# Fitting a nanobody to a DUF6795 domain

This site on a DUF6795 domain-containing protein from Pseudoalteromonas posed a problem of mixed chemistry. Its strands offered hydrophobic side chains interspersed with hydroxyls and exposed backbone, and acidic residues lay nearby. A binder had to cover the nonpolar surface without stranding polar groups.

Target sequence: MFGIFKKHTVQLSPEVYGQVQHNGDALAHMTIHRDISYGDVYSDSVTTDEKGRFHFEEKNIESSKPGNMFDNEGIAQAIYVIVDDKKYTLWGTLIGQVEGNDIVAAKLKDLHCDIGREEKIYDFEFKDVPGRYQTIYGVCNLD

Starting nanobody: QVQLQESGGGLVQAGGSLRLSCAASGNIRYLAYMGWYRQAPGKEREFVAAISSDGNRNYADSVKGRFTISRDNAKNTVYLQMNSLKPEDTAVYYCASLFHDYWGQGTQVTVSS

Co-folded model of the target and the binder:
Amino acid sequence: MFGIFKKHTVQLSPEVYGQVQHNGDALAHMTIHRDISYGDVYSDSVTTDEKGRFHFEEKNIESSKPGNMFDNEGIAQAIYVIVDDKKYTLWGTLIGQVEGNDIVAAKLKDLHCDIGREEKIYDFEFKDVPGRYQTIYGVCNLD
Amino acid sequence: QVQLQESGGGLVQAGGSLRLSCAASGNIRYLAYMGWYRQAPGKEREFVAAISSDGNRNYADSVKGRFTISRDNAKNTVYLQMNSLKPEDTAVYYCASLFHDYWGQGTQVTVSS
Repeated sequence: MFGIFKKHTVQLSPEVYGQVQHNGDALAHMTIHRDISYGDVYSDSVTTDEKGRFHFEEKNIESSKPGNMFDNEGIAQAIYVIVDDKKYTLWGTLIGQVEGNDIVAAKLKDLHCDIGREEKIYDFEFKDVPGRYQTIYGVCNLD
Repeated sequence: QVQLQESGGGLVQAGGSLRLSCAASGNIRYLAYMGWYRQAPGKEREFVAAISSDGNRNYADSVKGRFTISRDNAKNTVYLQMNSLKPEDTAVYYCASLFHDYWGQGTQVTVSS
């Protein structure tokens, strides 16, 4: 079982910058949640400013999972807000442990979301793996 | 407009196996990410496993190696194969659309010692 105890740095989420509105009005001073599942659940939260802007730092962990030849588990990521006891998903996805999708990472640097929008599903092809797509769900405009 | 119906729960002895099914109907655009959660009496609902339409899988550490999630896209059905069951796996198991907040009614799994 070589490698089963070796630790690796696993990026659970890149840095995220976003802005969230409700029907065009800033969703100010609201808690935005980020939940990441990779064996355990890793959660943090931030508060939006007066213009509805939010920022999450990059999240990394030390894990032996990537070095285990029997481990092909993906990483589930969700960013959401709860307003009047209703959950609105800004960003939801499940990805493999391959190198990150550069197009998706670029989208995460400038999210524009509106919880009054229709929920949409976007597919982004992996640059180095033709025919493989990362599917993103939420109320952010990713066009 | 998504409806989720679980089946396959029941009583099983420790070390046994069960296979749960979740039949989904309605707007297929909300079925890209499907999964299982469970809730034991007096505890919060917890994540068990998830699967995407292209087959990426995610498991809670407590079930990894014992549970296998799979799906049949032609039938819009998600399965949870549960092996090596333990009394602590006793819970109501819920099928869910992970990012759309659609839930089934739940199916009881009881593992006796």

All structures and binding changes came from computational prediction, not from laboratory measurement. Each candidate was made from, and compared with, the parent, meaning the best design so far. Numbering is sequential along each chain and follows no antibody scheme.

## The CDR2 backbone and the CDR3 ring

The R57K variant showed poorer predicted binding and could not be placed reliably. In the binder's CDR2, Arg57 had hydrogen-bonded to target Gly74 backbone to backbone. Lysine retains both backbone and charge, so this contact did not explain the loss.

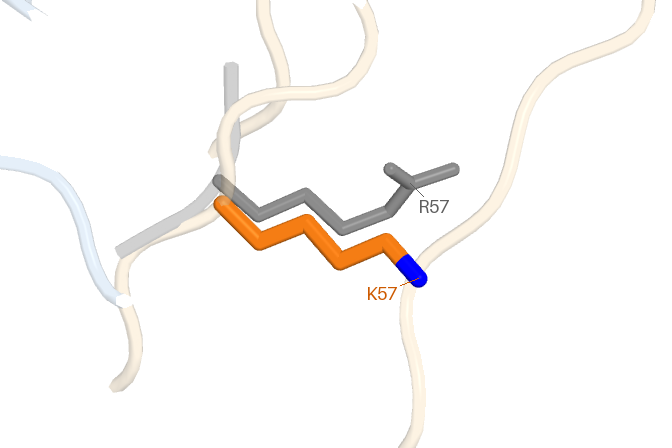
R57K, with no target residue near enough to draw; close-ups show old side chains in gray, new ones in orange and target residues in blue. Only one of the repeated predictions is pictured each time, with dashes for its possible hydrogen bonds; some don't hold up in repeat predictions, and the text doesn't count them.

Binding was modelled for A50F/F99D, which hurt it severely. The binder's Ala50 had only grazed target Leu94, while its CDR3 Phe99 had rested against target Ala78, Gly92, Thr93 and Tyr137. No dependable complex emerged. Crowding at 50 or an acid in place of the ring at 99 could each have been responsible.

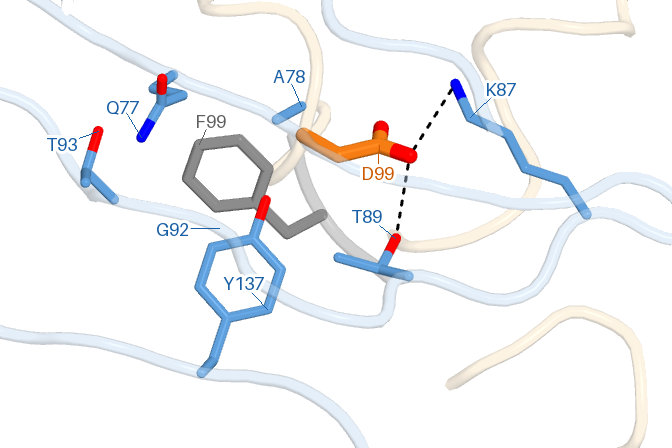
F99D beside target Ala78, Gly92, Thr93 and Tyr137.

N58H seemed to hurt predicted binding, leaving the arrangement uncertain. The binder's Asn58 had hydrogen-bonded to target Ser37, Glu73 and the Gly74 backbone. A bulkier imidazole may not have fitted that space.

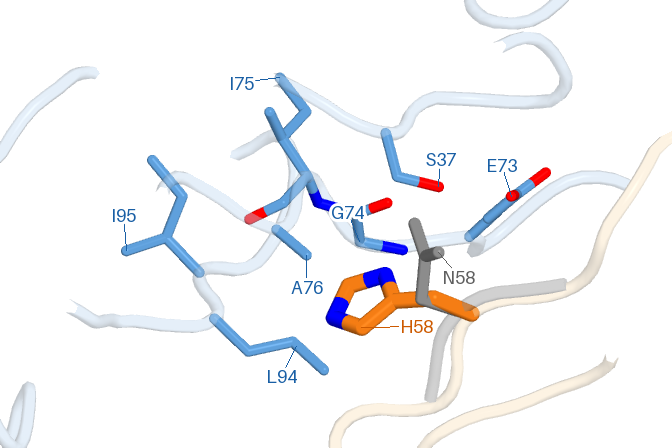
N58H laid onto the parent's pose, near target Ser37, Glu73 and Gly74.

The predicted affinity of R57Q/N58V exceeded the parent's, and both substitutions were carried forward. Binder Gln57 kept the backbone bond to target Gly74, while Val58 traded asparagine's hydrogen bonds for packing against target Ser37, Gly74, Ile75 and Leu94. Nonpolar contact may have suited this spot, though neither substitution could be credited alone.

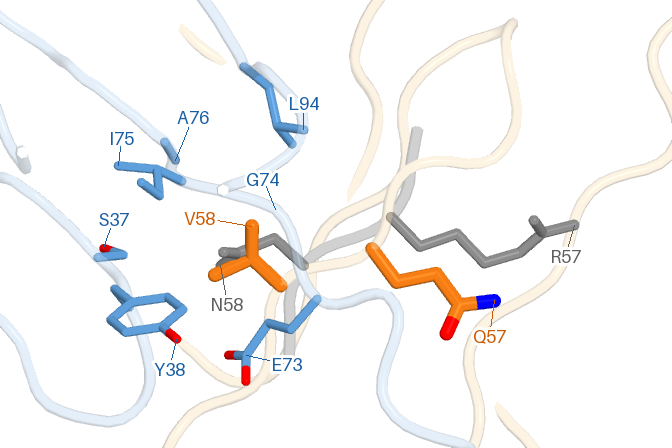
R57Q/N58V with target Ser37, Gly74, Ile75 and Leu94.

The V58G variant showed far poorer predicted binding, with no trustworthy placement. Glycine removed the binder side chain that had met target Ile75 and Leu94, probably leaving a gap and loosening CDR2.

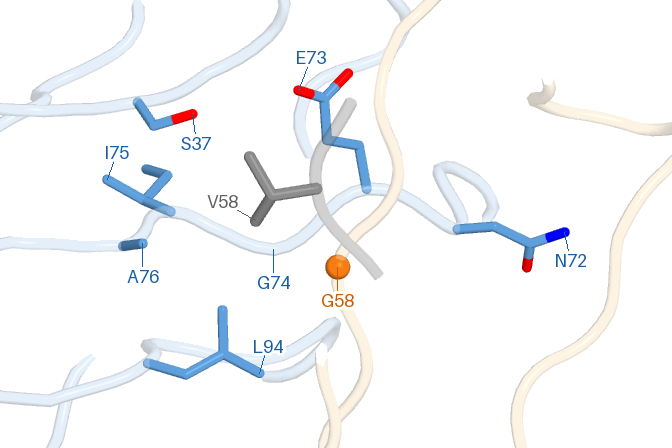
V58G near target Ser37, Gly74, Ile75 and Leu94.

## CDR1 position 29 and the CDR2 and CDR3 contacts

Binding was computed for R29L, which weakened it greatly and left the complex poorly defined. The binder's Arg29 had lain against target Ile121 and hydrogen-bonded to its backbone, while its own backbone bonded to target Tyr137. Leucine is nonpolar enough for Ile121, so the missing length or charge was a likelier cause.

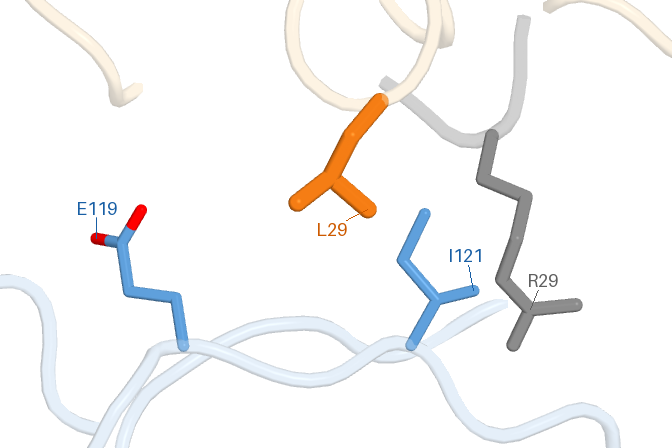
R29L near target Glu119 and Ile121.

V58F appeared to damage predicted binding badly, and no reliable pose was found. Where the binder's valine had fitted among target Ser37, Gly74, Ile75 and Leu94, a phenyl ring was probably too large, as histidine may have been.

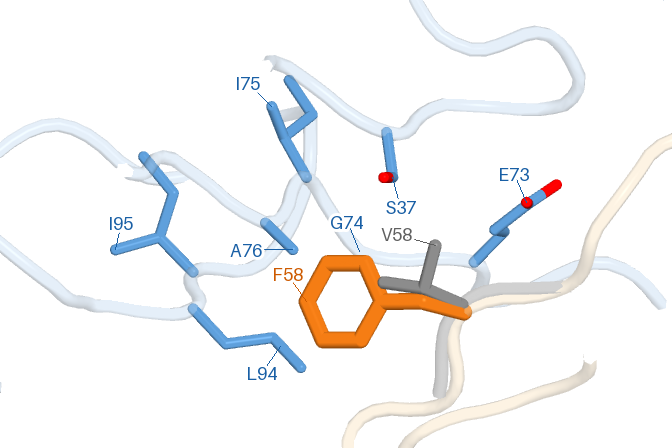
V58F overlaid on the parent's pose, among target Ser37, Gly74, Ile75 and Leu94.

The expected affinity of R29K roughly equalled that of the parent, which was retained. Binder Lys29 still lay against target Ile121 but lacked the hydrogen bonds to Ile121 and Tyr137. Together with the leucine result, this suggested that a long, positive side chain mattered more than those bonds.

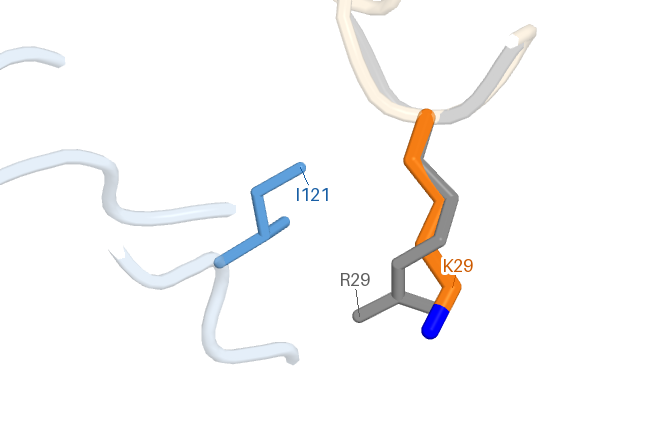
R29K beside target Ile121.

The Y59F variant showed essentially unchanged predicted binding and was not adopted. This CDR2 residue kept its backbone bond to target Glu73 and lost one to target Gly39. Tyrosine's hydroxyl had made no identified contact with the target, which may be why it was dispensable.

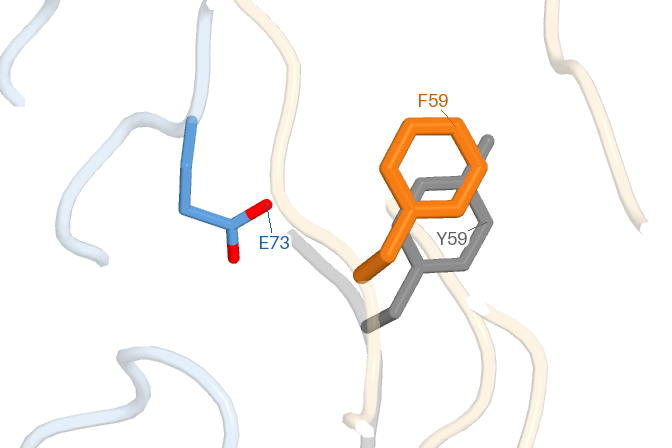
Y59F beside target Glu73.

Binding was modelled for V58N/F99Y, which neither helped nor hurt appreciably, so the parent stayed. Binder Asn58 recovered its hydrogen bonds to target Ser37, Glu73 and Gly74. Tyr99 preserved the ring's packing and added bonds to the backbone of target Gln77 and Thr93. More hydrogen bonds brought no net gain, though opposing effects could have cancelled.

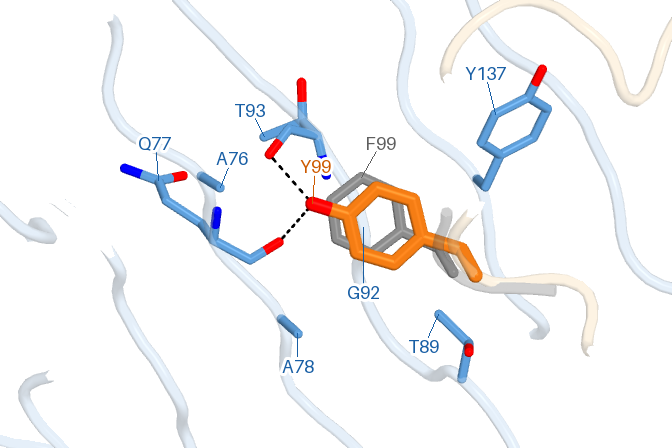
F99Y with target Gln77, Ala78, Thr93 and Tyr137.

V58S/F99H seemed to hurt predicted binding heavily, with no convincing complex. Serine offered less bulk than the binder's valine toward target Ile75 and Leu94, and histidine brought a smaller, more polar ring toward target Ala78 and Tyr137. Either could have undermined packing.

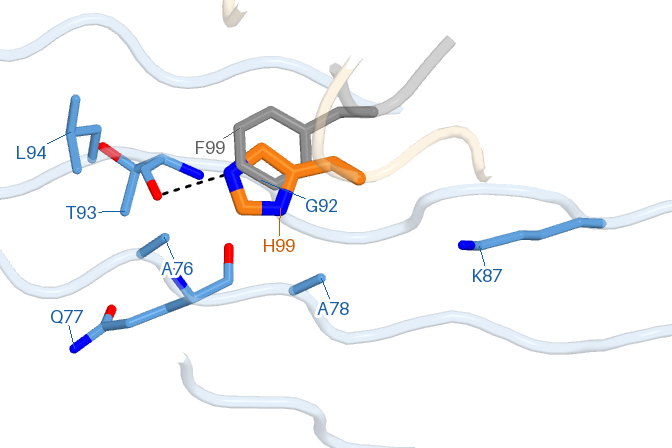
F99H near target Ala78, Gly92 and Thr93.

## The strand bearing target Thr135 and Tyr137

The predicted affinity of A32V far exceeded the parent's, and this candidate became the new parent. Like alanine, the binder's CDR1 Val32 touched target Thr135 and Tyr137 and bonded to Tyr137 through its backbone. Elsewhere, binder His100 stopped packing against target Glu119. With no new partners to explain the gain, valine's extra methyl groups may simply have filled the space better.

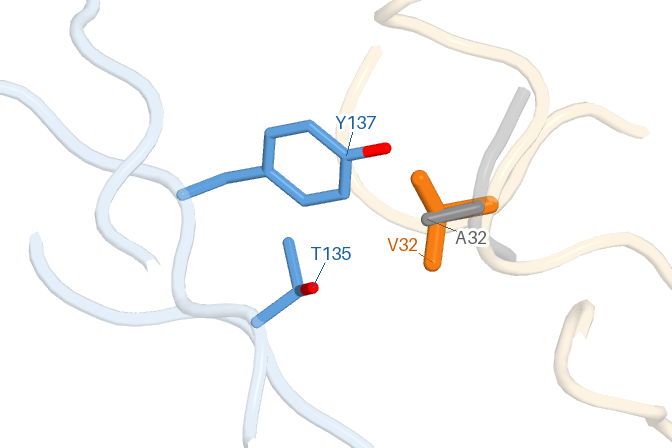
A32V against target Thr135 and Tyr137.

The V32P variant showed much poorer computed binding and could not be positioned with confidence. Proline lacks an amide hydrogen and constrains the chain, so it may have disrupted the binder's backbone bond to target Tyr137 or bent CDR1.

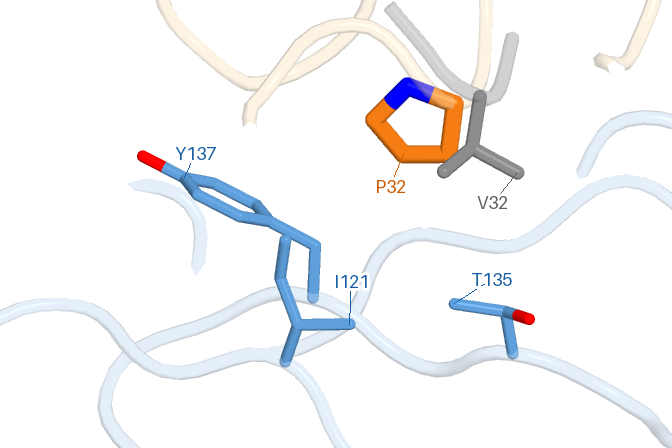
V32P near target Ile121, Thr135 and Tyr137.

Binding was predicted for F99T/H100W, which reduced it sharply and left the pose unresolved. Threonine removed the binder ring that had spanned target Gln77, Ala78, Gly92, Thr93 and Tyr137. Tryptophan enlarged His100, which had hydrogen-bonded to target Glu119 and leaned on Tyr137. Their effects could not be separated.

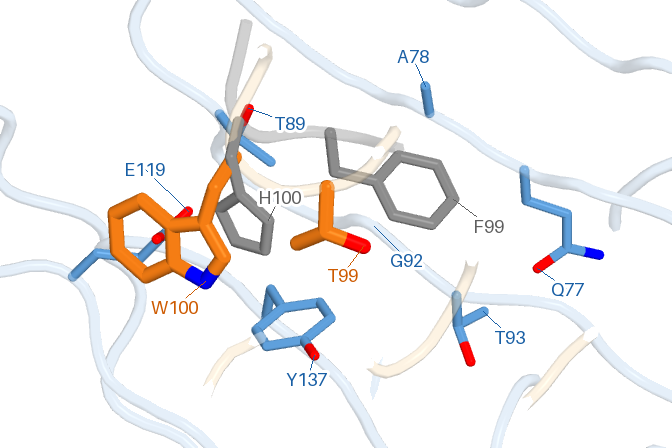
F99T/H100W superimposed on the parent's pose, near target Ala78, Thr93, Glu119 and Tyr137.

## Around target Leu94 and Glu73

N56I appeared to help predicted binding and was kept. The binder's CDR2 Asn56 had by then only brushed target Leu94, Gly96 and their neighbours, whereas isoleucine packed against both, plausibly a better match for that nonpolar patch. Binder Arg29 also gained a salt bridge to target Asp123, and binder Tyr30 met target Tyr137, so the benefit may not have been wholly local.

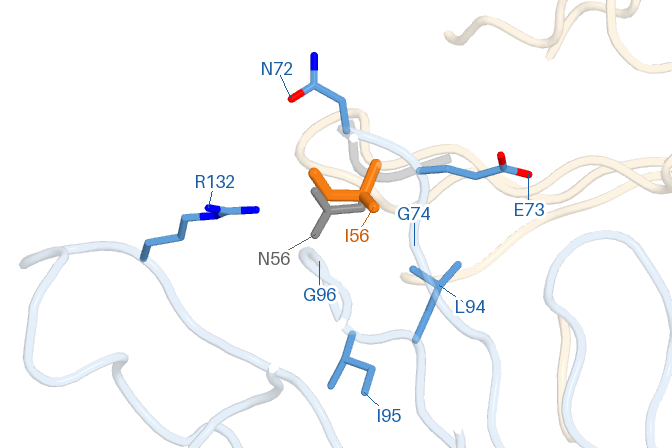
N56I beside target Leu94, Ile95 and Gly96.

The modelled affinity of Y59H surpassed the parent's, and the substitution was carried forward. Binder His59 kept the backbone bond to target Glu73 and added a side-chain bond to it, although the backbone bond to target Gly39 and binder Val58's contact with target Leu94 were lost. Imidazole can donate to a carboxylate, which may explain a gain that phenylalanine had not delivered.

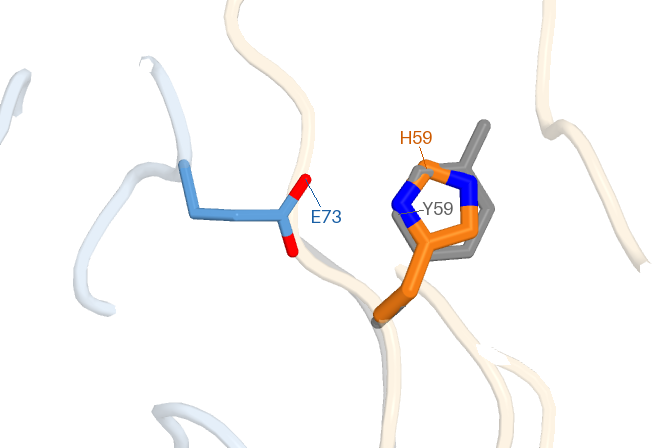
Y59H beside target Glu73.

The Y33F variant showed far poorer predicted binding and was dropped. The binder's CDR1 ring still contacted target Thr93, Leu94, Thr135 and Tyr137, but without the hydroxyl, the hydrogen bonds to Thr93 and the Thr135 backbone disappeared. Despite some new CDR2 packing, the salt bridges from binder Arg29 and Asp54 to target Asp123 and Arg132 also went, as did binder Ile56's contact with target Gly96. The hydroxyl probably helped hold the wider interface in register.

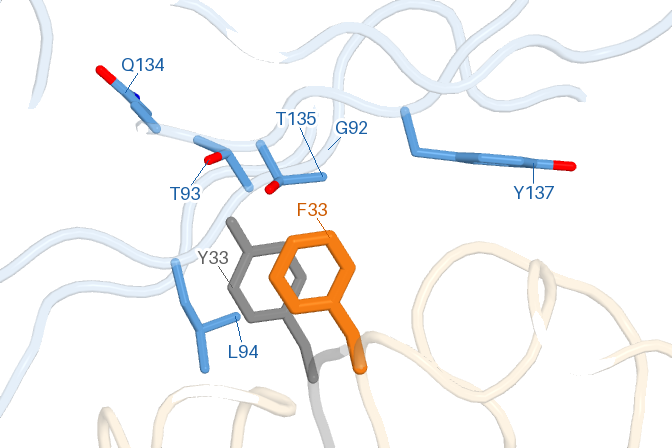
Y33F among target Thr93, Leu94, Thr135 and Tyr137.

## What this target wants from a binder

The best design carried A32V/N56I/R57Q/N58V/Y59H. It was predicted to bind far better than the starting nanobody, through a confidently modelled interface.

Final nanobody: QVQLQESGGGLVQAGGSLRLSCAASGNIRYLVYMGWYRQAPGKEREFVAAISSDGIQVHADSVKGRFTISRDNAKNTVYLQMNSLKPEDTAVYYCASLFHDYWGQGTQVTVSS

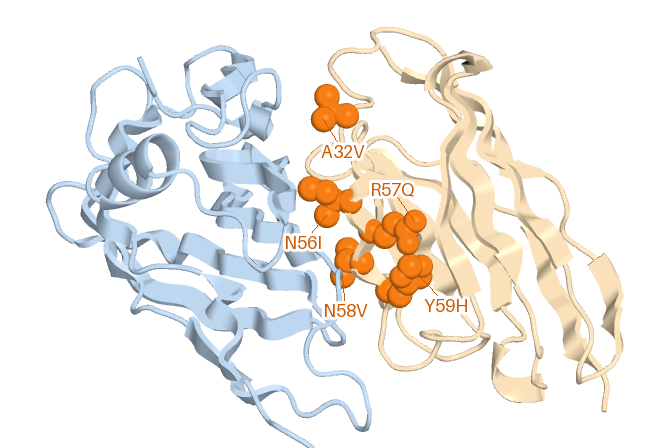
The final complex, with the target in pale blue, the binder in pale orange and side chains that differ from the start as orange spheres.

In the binder's CDR1, the predictions favored tyrosine at 33, with its hydroxyl bonded to target Thr93 and Thr135, valine at 32 against target Thr135 and Tyr137, and arginine or lysine at 29 along target Ile121.

In CDR2, they favored isoleucine at 56 on target Leu94 and Gly96, and histidine at 59 facing target Glu73. Between these, glutamine at 57, bonded through its backbone to target Gly74, did well alongside a compact valine at 58; asparagine also appeared workable at 58.

In CDR3, the better models kept phenylalanine or tyrosine at 99 over target Ala78, Gly92 and Thr93, and histidine at 100 by target Glu119, although neither position was varied alone.

The predictions argued against leucine at 29, proline at 32, removing the hydroxyl at 33, lysine at 57, and either glycine or a ring at 58. Overall, they favored modest, well-fitting nonpolar side chains around a few precisely placed polar groups.